The target was the L-aspartate semialdehyde sulfurtransferase iron-sulfur subunit from Methanosarcina acetivorans.

Target sequence: MSMKIKICIPTERIQNPIISETIVETGILLNIMVANIDSTYGELIADVKDSRFARIKKALESRGAIVAILDRPIHRDEEECVECGACISVCPMNVYSFDETWSLCVDEKKCIQCGMCIKMCPHGALKLGE

Starting minibinder: GRLEELRRIKEIKSLMKELAELLEKIFKDGLEKNLSKKEIDAYHKEAITLSIVIIRRVKNSKDISSKNKAKLIEEFLKVNMKIFKLFYKLQ

Structure prediction before any mutation:
């Protein structure tokens, strides 16, 4: 079993190879799904085996990273949603689909909090969860 | 009946043609000039409006078989995906 985690690298750590150091120290592989890294900060979404999470989290945090589990990453307000399909069209993880009655369905567990759907939603029906 | 189904499908495909033409227009404008935020927002609203109408007509039709509804939605999503991925890049 694997889980999705979010790793934030703060400005003061961006010039240090904390991801590489962590992998070398722990031997724990991270399957990186999304990476947004520039000269001031980094943000990664990765898969890691459930059994390895505690160790990788501790090692990353000891190097100044912020680590969180993506458990309920997205919420849809059904009253605001107009079921236009924009989120289906833009989501890289197939979080959204139409069911047999052509109503919008959300598979929350697939979400990686990339925010693409929120930017495209015309009515603000989608919000990141904790 | 069958004649009513074909008529409804033709109406929906006409709307999907409008959506495909919108994609071509956005792509051409993006190559020829820098689109302003106001222009991007206008195109976004137009794409959303067409999407709502198309989905609603497919969903609410009593004349279209479930198989044909699935085909129409599949076609719609192929075009809509290209449009909204383009919007995301233009942000």
């Amino acid at each position: 079993m694997s889980m999705k985690i979010k790793i934030c690298i703060p400005t003061e750590r961006i010039q240090n190879p904390i991801i590489s150091e962590t992998i070398v120290e722990t031997g724990i592989l991270l399957n990186i799904m999304v990476a947004n890294i520039d000269s001031t900060y980094g943000e990664l979404i990765a898969d890691v085996k459930d059994s390895r999470f505690a160790r990788i989290k501790k090692a990353l945090e000891s190097r100044g990273a912020i680590v969180a589990i993506l458990d309920r990453p997205i919420h849809r307000d059904e009253e605001e949603c107009v079921e236009c399909g924009a989120c289906i069209s833009v989501c890289p993880m197939n979080v959204y689909s139409f069911d047999e009655t052509w109503s919008l369905c959300v598979d929350e567990k697939k979400c990686i909090q990339c925010g693409m759907c929120i930017k495209m939603c015309p009515h603000g029906a989608l919000k990141l969860g904790e | 009946g069958r004649l009513e189904e074909l008529r409804r499908i033709k109406e929906i495909k006409s709307l999907m043609k409008e959506l495909a033409e919108l994609l071509e227009k956005i792509f051409k404008d993006g190559l020829e000039k820098n689109l302003s935020k106001k222009e991007i927002d206008a195109y976004h609203k137009e794409a959303i409006t067409l999407s709502i109408v198309i989905i609603r007509r497919v969903k609410n039709s009593k004349d279209i078989s479930s198989k044909n509804k699935a085909k129409l939605i599949e076609e719609f999503l192929k075009v809509n995906m290209k449009i909204f991925k383009l919007f995301y890049k233009l942000q």

All structures and binding outcomes described here were predicted by a computer model, and none was measured.

In the first round, Phe87Val was predicted to favor complex formation, and the variant became the running best. Both side chains rested against target Met120 from the binder's third helix. Elsewhere, binder Leu77 gained a contact with target Phe98, while binder Gln91 left the methionine. A small hydrophobic group apparently sufficed here, although the contacts did not clearly show why it did better.

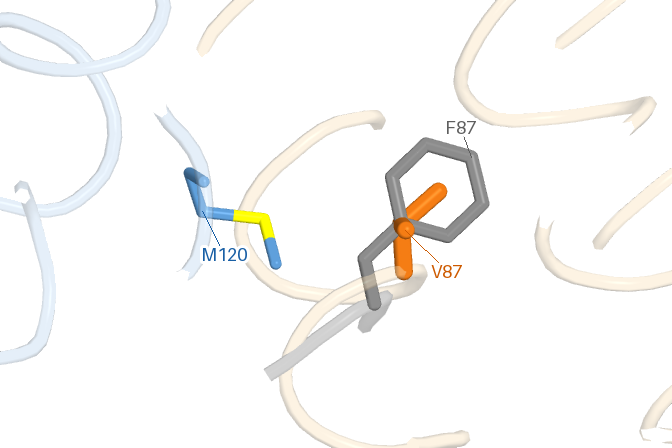
Phe87Val beside target Met120, with the old side chain in gray, the new one in orange and the target residue in blue. The close-ups each come from a single predicted structure, whose polar contacts are dashed; the text goes by what most predictions agree on, which may be fewer bonds.

The takeaway for Ile48Ala in round two was that predicted binding deteriorated, so the mutation was dropped. From the binder's second helix, isoleucine had spanned target Cys84 and Pro122, whereas alanine reached only the proline. Binder Ile55 also lost the cysteine, and binder Leu77 lost target Ile88 and Phe98. Despite some new contacts elsewhere, a lone methyl group was probably too small to cover this patch.

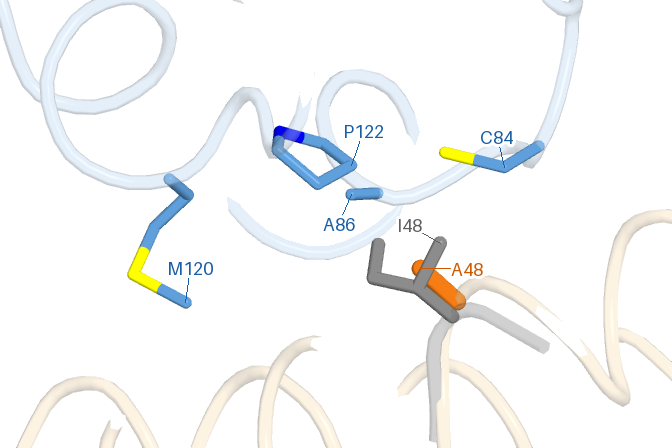
Ile48Ala with target Cys84, Ala86, Met120 and Pro122.

Under Gln91Leu in round three, computed affinity for the target held steady, and glutamine stayed. At the binder's C-terminus, either residue lay against target Lys119, which suggested that polarity mattered little to this contact.

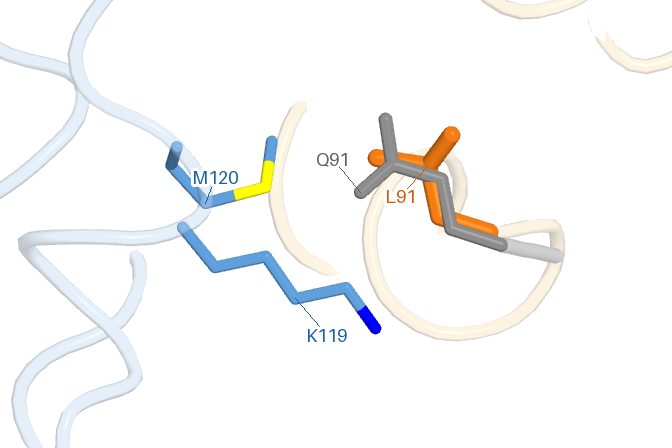
Gln91Leu near target Lys119 and Met120.

In round four, Ile55Thr made modelled binding no different and was set aside. This second-helix position gave up nonpolar contacts with target Cys84 and Phe98 for a hydrogen bond to the backbone of target Glu83 and a contact with target Trp102. Other binder contacts around the tryptophan were reshuffled. The new interactions may have roughly repaid the lost packing.

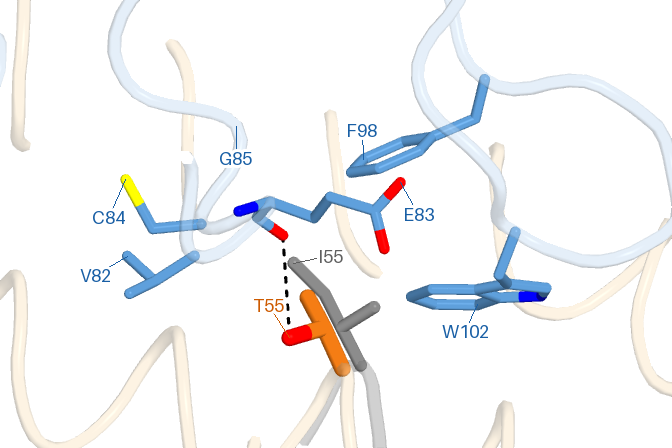
Ile55Thr among target residues including Glu83, Cys84, Phe98 and Trp102.

Ile73Lys, in round five, was predicted to favor complex formation slightly and was carried forward. On the third helix, isoleucine had touched only target Trp102. Lysine preserved that contact and added hydrogen bonds to the backbone of target Phe98 and Asp99. Binder Ile55 and Val58 now met the tryptophan, while binder Lys69 and Ala70 stopped packing against it. Lysine plausibly suited the site because its hydrocarbon stem can lie along a ring while its amino group reaches backbone carbonyls.

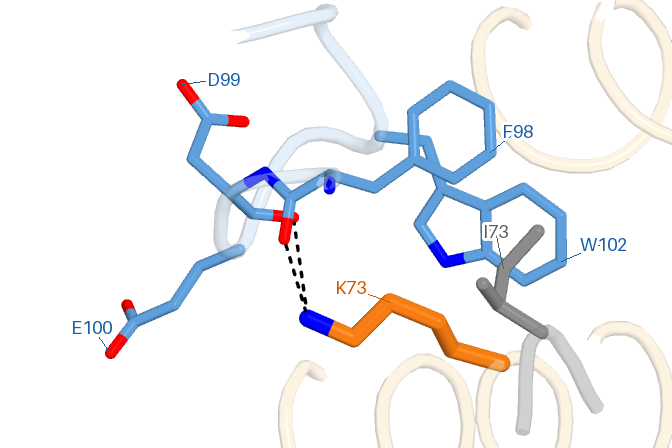
Ile73Lys with target Phe98, Asp99, Glu100 and Trp102.

For Ile48Val in round six, the upshot was that predicted binding held steady, leaving the running best unchanged. Unlike alanine, valine still bridged target Cys84 and Pro122. The position could apparently spare one carbon as long as it reached both partners.

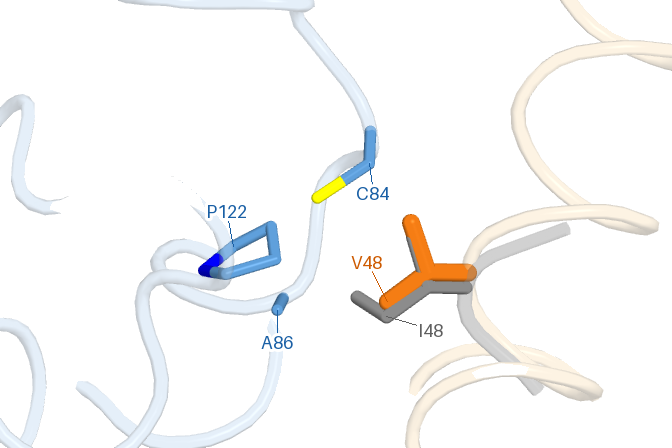
Ile48Val beside target Cys84, Ala86 and Pro122.

Under Tyr88Lys in round seven, expected affinity went down, and tyrosine was retained. Near the end of the third helix, its ring had covered target Met116, Lys119 and Met120. Lysine reached only target Val90 and Met116, and binder Lys85 and Gln91 lost their contacts too. Methionines pair well with aromatic faces, so a narrow chain was probably a poor substitute, particularly one bringing positive charge near a target lysine.

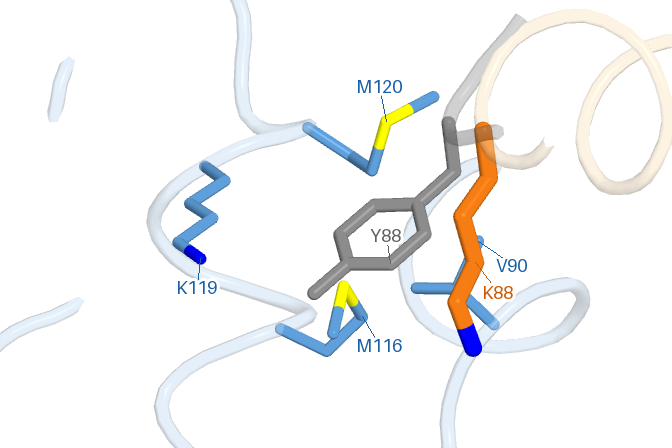
Tyr88Lys with target Val90, Met116, Lys119 and Met120.

In round eight, Ile55His/Asn80Ser/Tyr88Phe made predicted binding no different and was not adopted. Binder His55 traded target Cys84 for Glu83 and hydrogen-bonded to the backbone of target Trp102. On the third helix, binder Ser80 kept a backbone hydrogen bond to target Ser89 but lost the one made by the asparagine side chain. Binder Phe88 held all of tyrosine's partners and added target Val90. That fitted the idea that the ring mattered more than its hydroxyl, though the mutations could have offset one another.

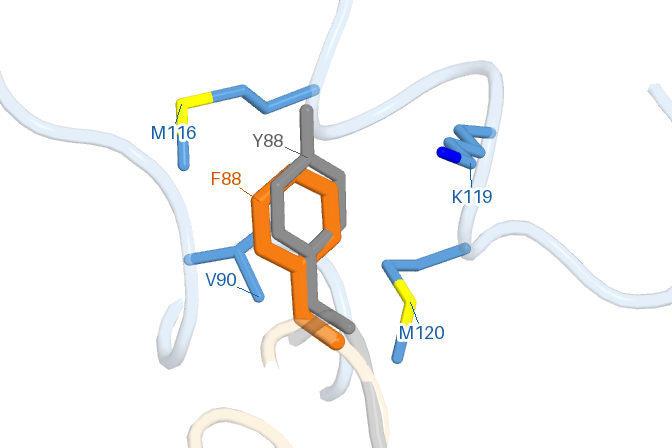
Tyr88Phe with target Val90, Met116, Lys119 and Met120.

Leu77Glu, in round nine, was predicted to leave complex formation unaffected, and leucine remained. This third-helix position kept its contact with target Phe98 but lost target Ile88. Hydrogen bonds from binder Lys73 to target Asp99 and from the binder's Asn80 side chain to target Ser89 also disappeared. A charge beside hydrophobic residues is often costly, and the contacts did not explain why this one was tolerated.

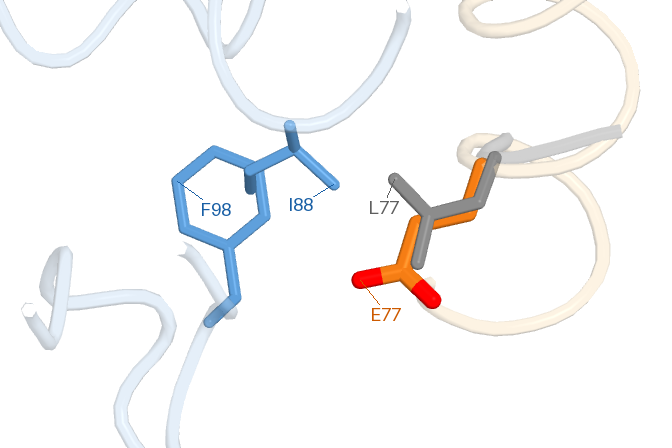
Leu77Glu beside target Ile88 and Phe98.

The takeaway for Ile48Val/Ile52Ala/Ile55Val in round ten was that modelled binding improved, and all three second-helix mutations entered the running best. Binder Val48 still touched target Cys84 and Pro122, and binder Ala52 still touched target Val82 and Cys84. Binder Val55 released the cysteine but kept target Phe98 and Trp102.

New contacts formed around them: binder His44 met target Pro122, binder Ser51 met target Cys84, and binder Asn80 hydrogen-bonded to that cysteine's backbone. Smaller side chains may have let the target loop settle closer. Ile48Val alone had been neutral, and no single mutation could be credited.

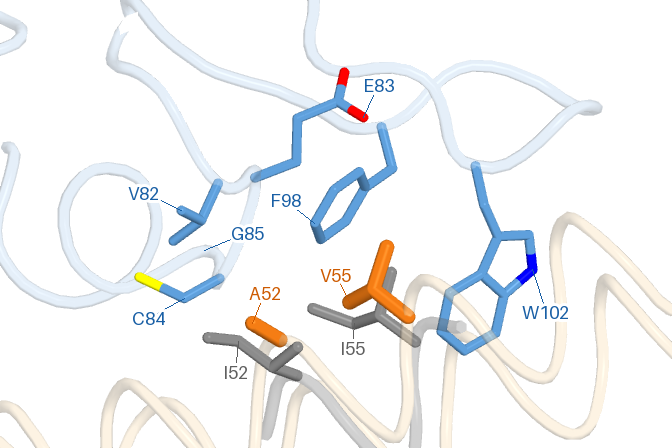
Ile55Val and Ile52Ala with target Val82 through Gly85, Phe98 and Trp102.

Under Met81Ala in round eleven, predicted affinity was essentially unchanged, and the mutation was not kept. Either residue on the third helix made a backbone hydrogen bond to target Ser89, an interaction that presumably had no need of a long side chain.

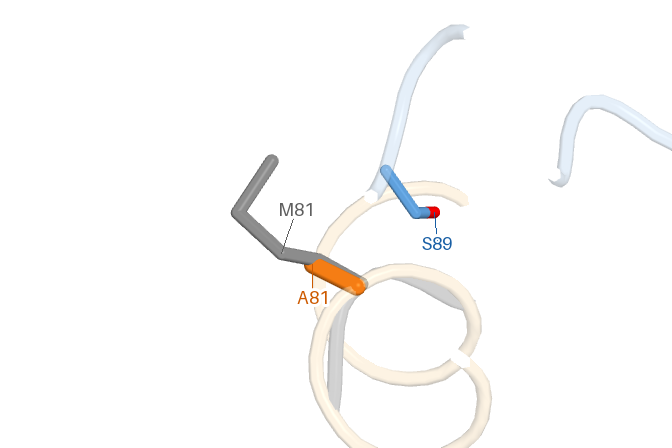
Met81Ala next to target Ser89.

In round twelve, Val55Asn/Lys85Tyr/Tyr88Val made computed binding slightly weaker and was discarded. Binder Asn55 hydrogen-bonded to the backbone of target Glu83 and Trp102 but lost target Phe98. Position 85 on the binder's third helix only grazed target Ser89, before and after. Binder Val88 kept target Met120 but no longer reached Met116 or Lys119. Losing the ring may again have been costly, but its effect was not isolated.

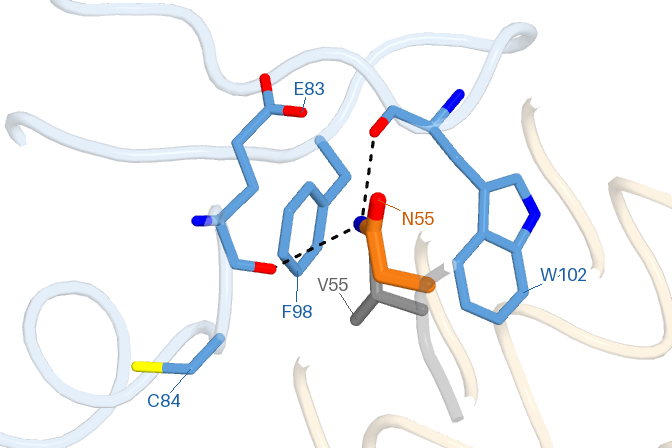
Val55Asn with target Glu83, Cys84, Phe98 and Trp102.

Ser51Leu, in round thirteen, was predicted to disfavor complex formation, so serine stayed. From the second helix, leucine kept target Cys84 and added target Ala86. Although other contacts also formed, binder His44 lost target Pro122, binder Leu77 lost target Phe98, and binder Asn80 lost its bond to the cysteine's backbone. The extra bulk may have undone the close fit around this target loop.

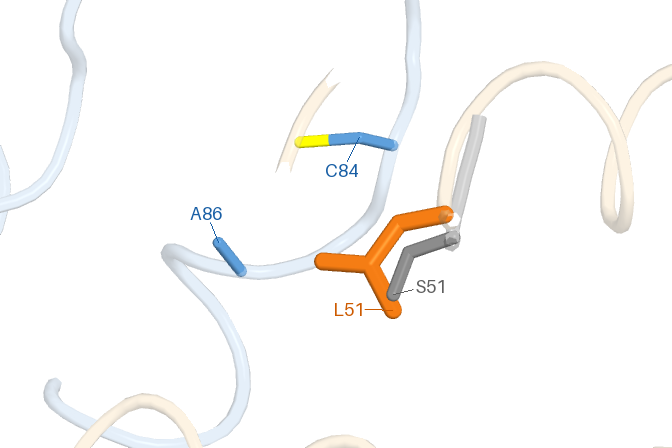
Ser51Leu beside target Cys84 and Ala86.

For Val58Tyr in round fourteen, the result was that expected binding held steady, and valine was retained. Both side chains met target Trp102 from the second helix, but with tyrosine present, binder Lys69 and Leu72 lost their interactions with it. Whatever the larger ring offered may have come at its neighbors' expense.

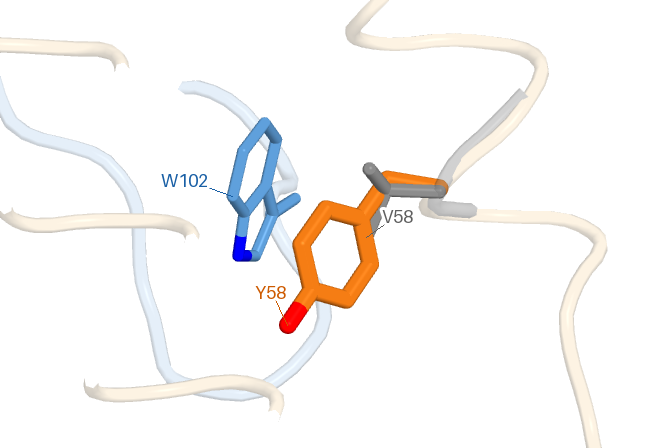
Val58Tyr next to target Trp102.

The best design overall came from round ten and carried Ile48Val/Ile52Ala/Ile55Val/Ile73Lys/Phe87Val. It was predicted to bind far better than the starting design, with moderate confidence in the modelled interface.

Final sequence: GRLEELRRIKEIKSLMKELAELLEKIFKDGLEKNLSKKEIDAYHKEAVTLSAVIVRRVKNSKDISSKNKAKLKEEFLKVNMKIFKLVYKLQ

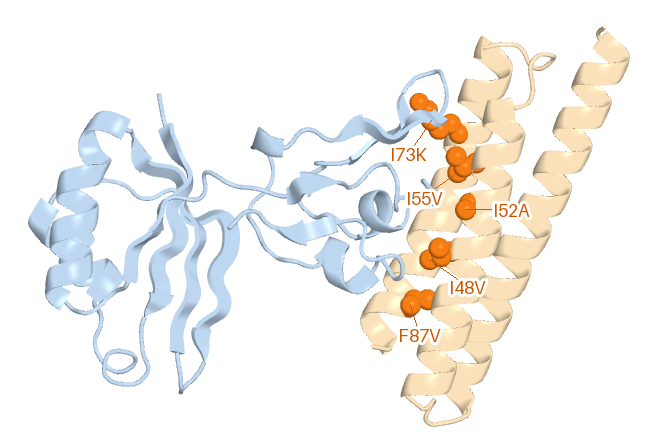
The whole final complex, with the target in pale blue, the binder in pale orange and the side chains that differ from the start as orange spheres.

Taken together, the predictions favored compact side chains facing the target loop around Cys84, as in the binder's combination of Val48, Ser51, Ala52 and Val55. Near target Phe98 and Trp102, they slightly preferred a lysine at binder position 73, able both to pack and to reach the target backbone. Over target Met116 and Met120, they favored an aromatic ring at binder position 88, with the smaller valine at 87.

Binder His44 and Phe84, both against target Met120, and binder Lys59, salt-bridged to target Glu83, also carried the modelled interface but were never varied. Binder positions 55, 58, 77, 81 and 91 tolerated the single mutations tried. The binder changes to avoid, by these predictions, were shrinking position 48 to alanine, enlarging 51 to leucine and replacing the ring at 88 with lysine.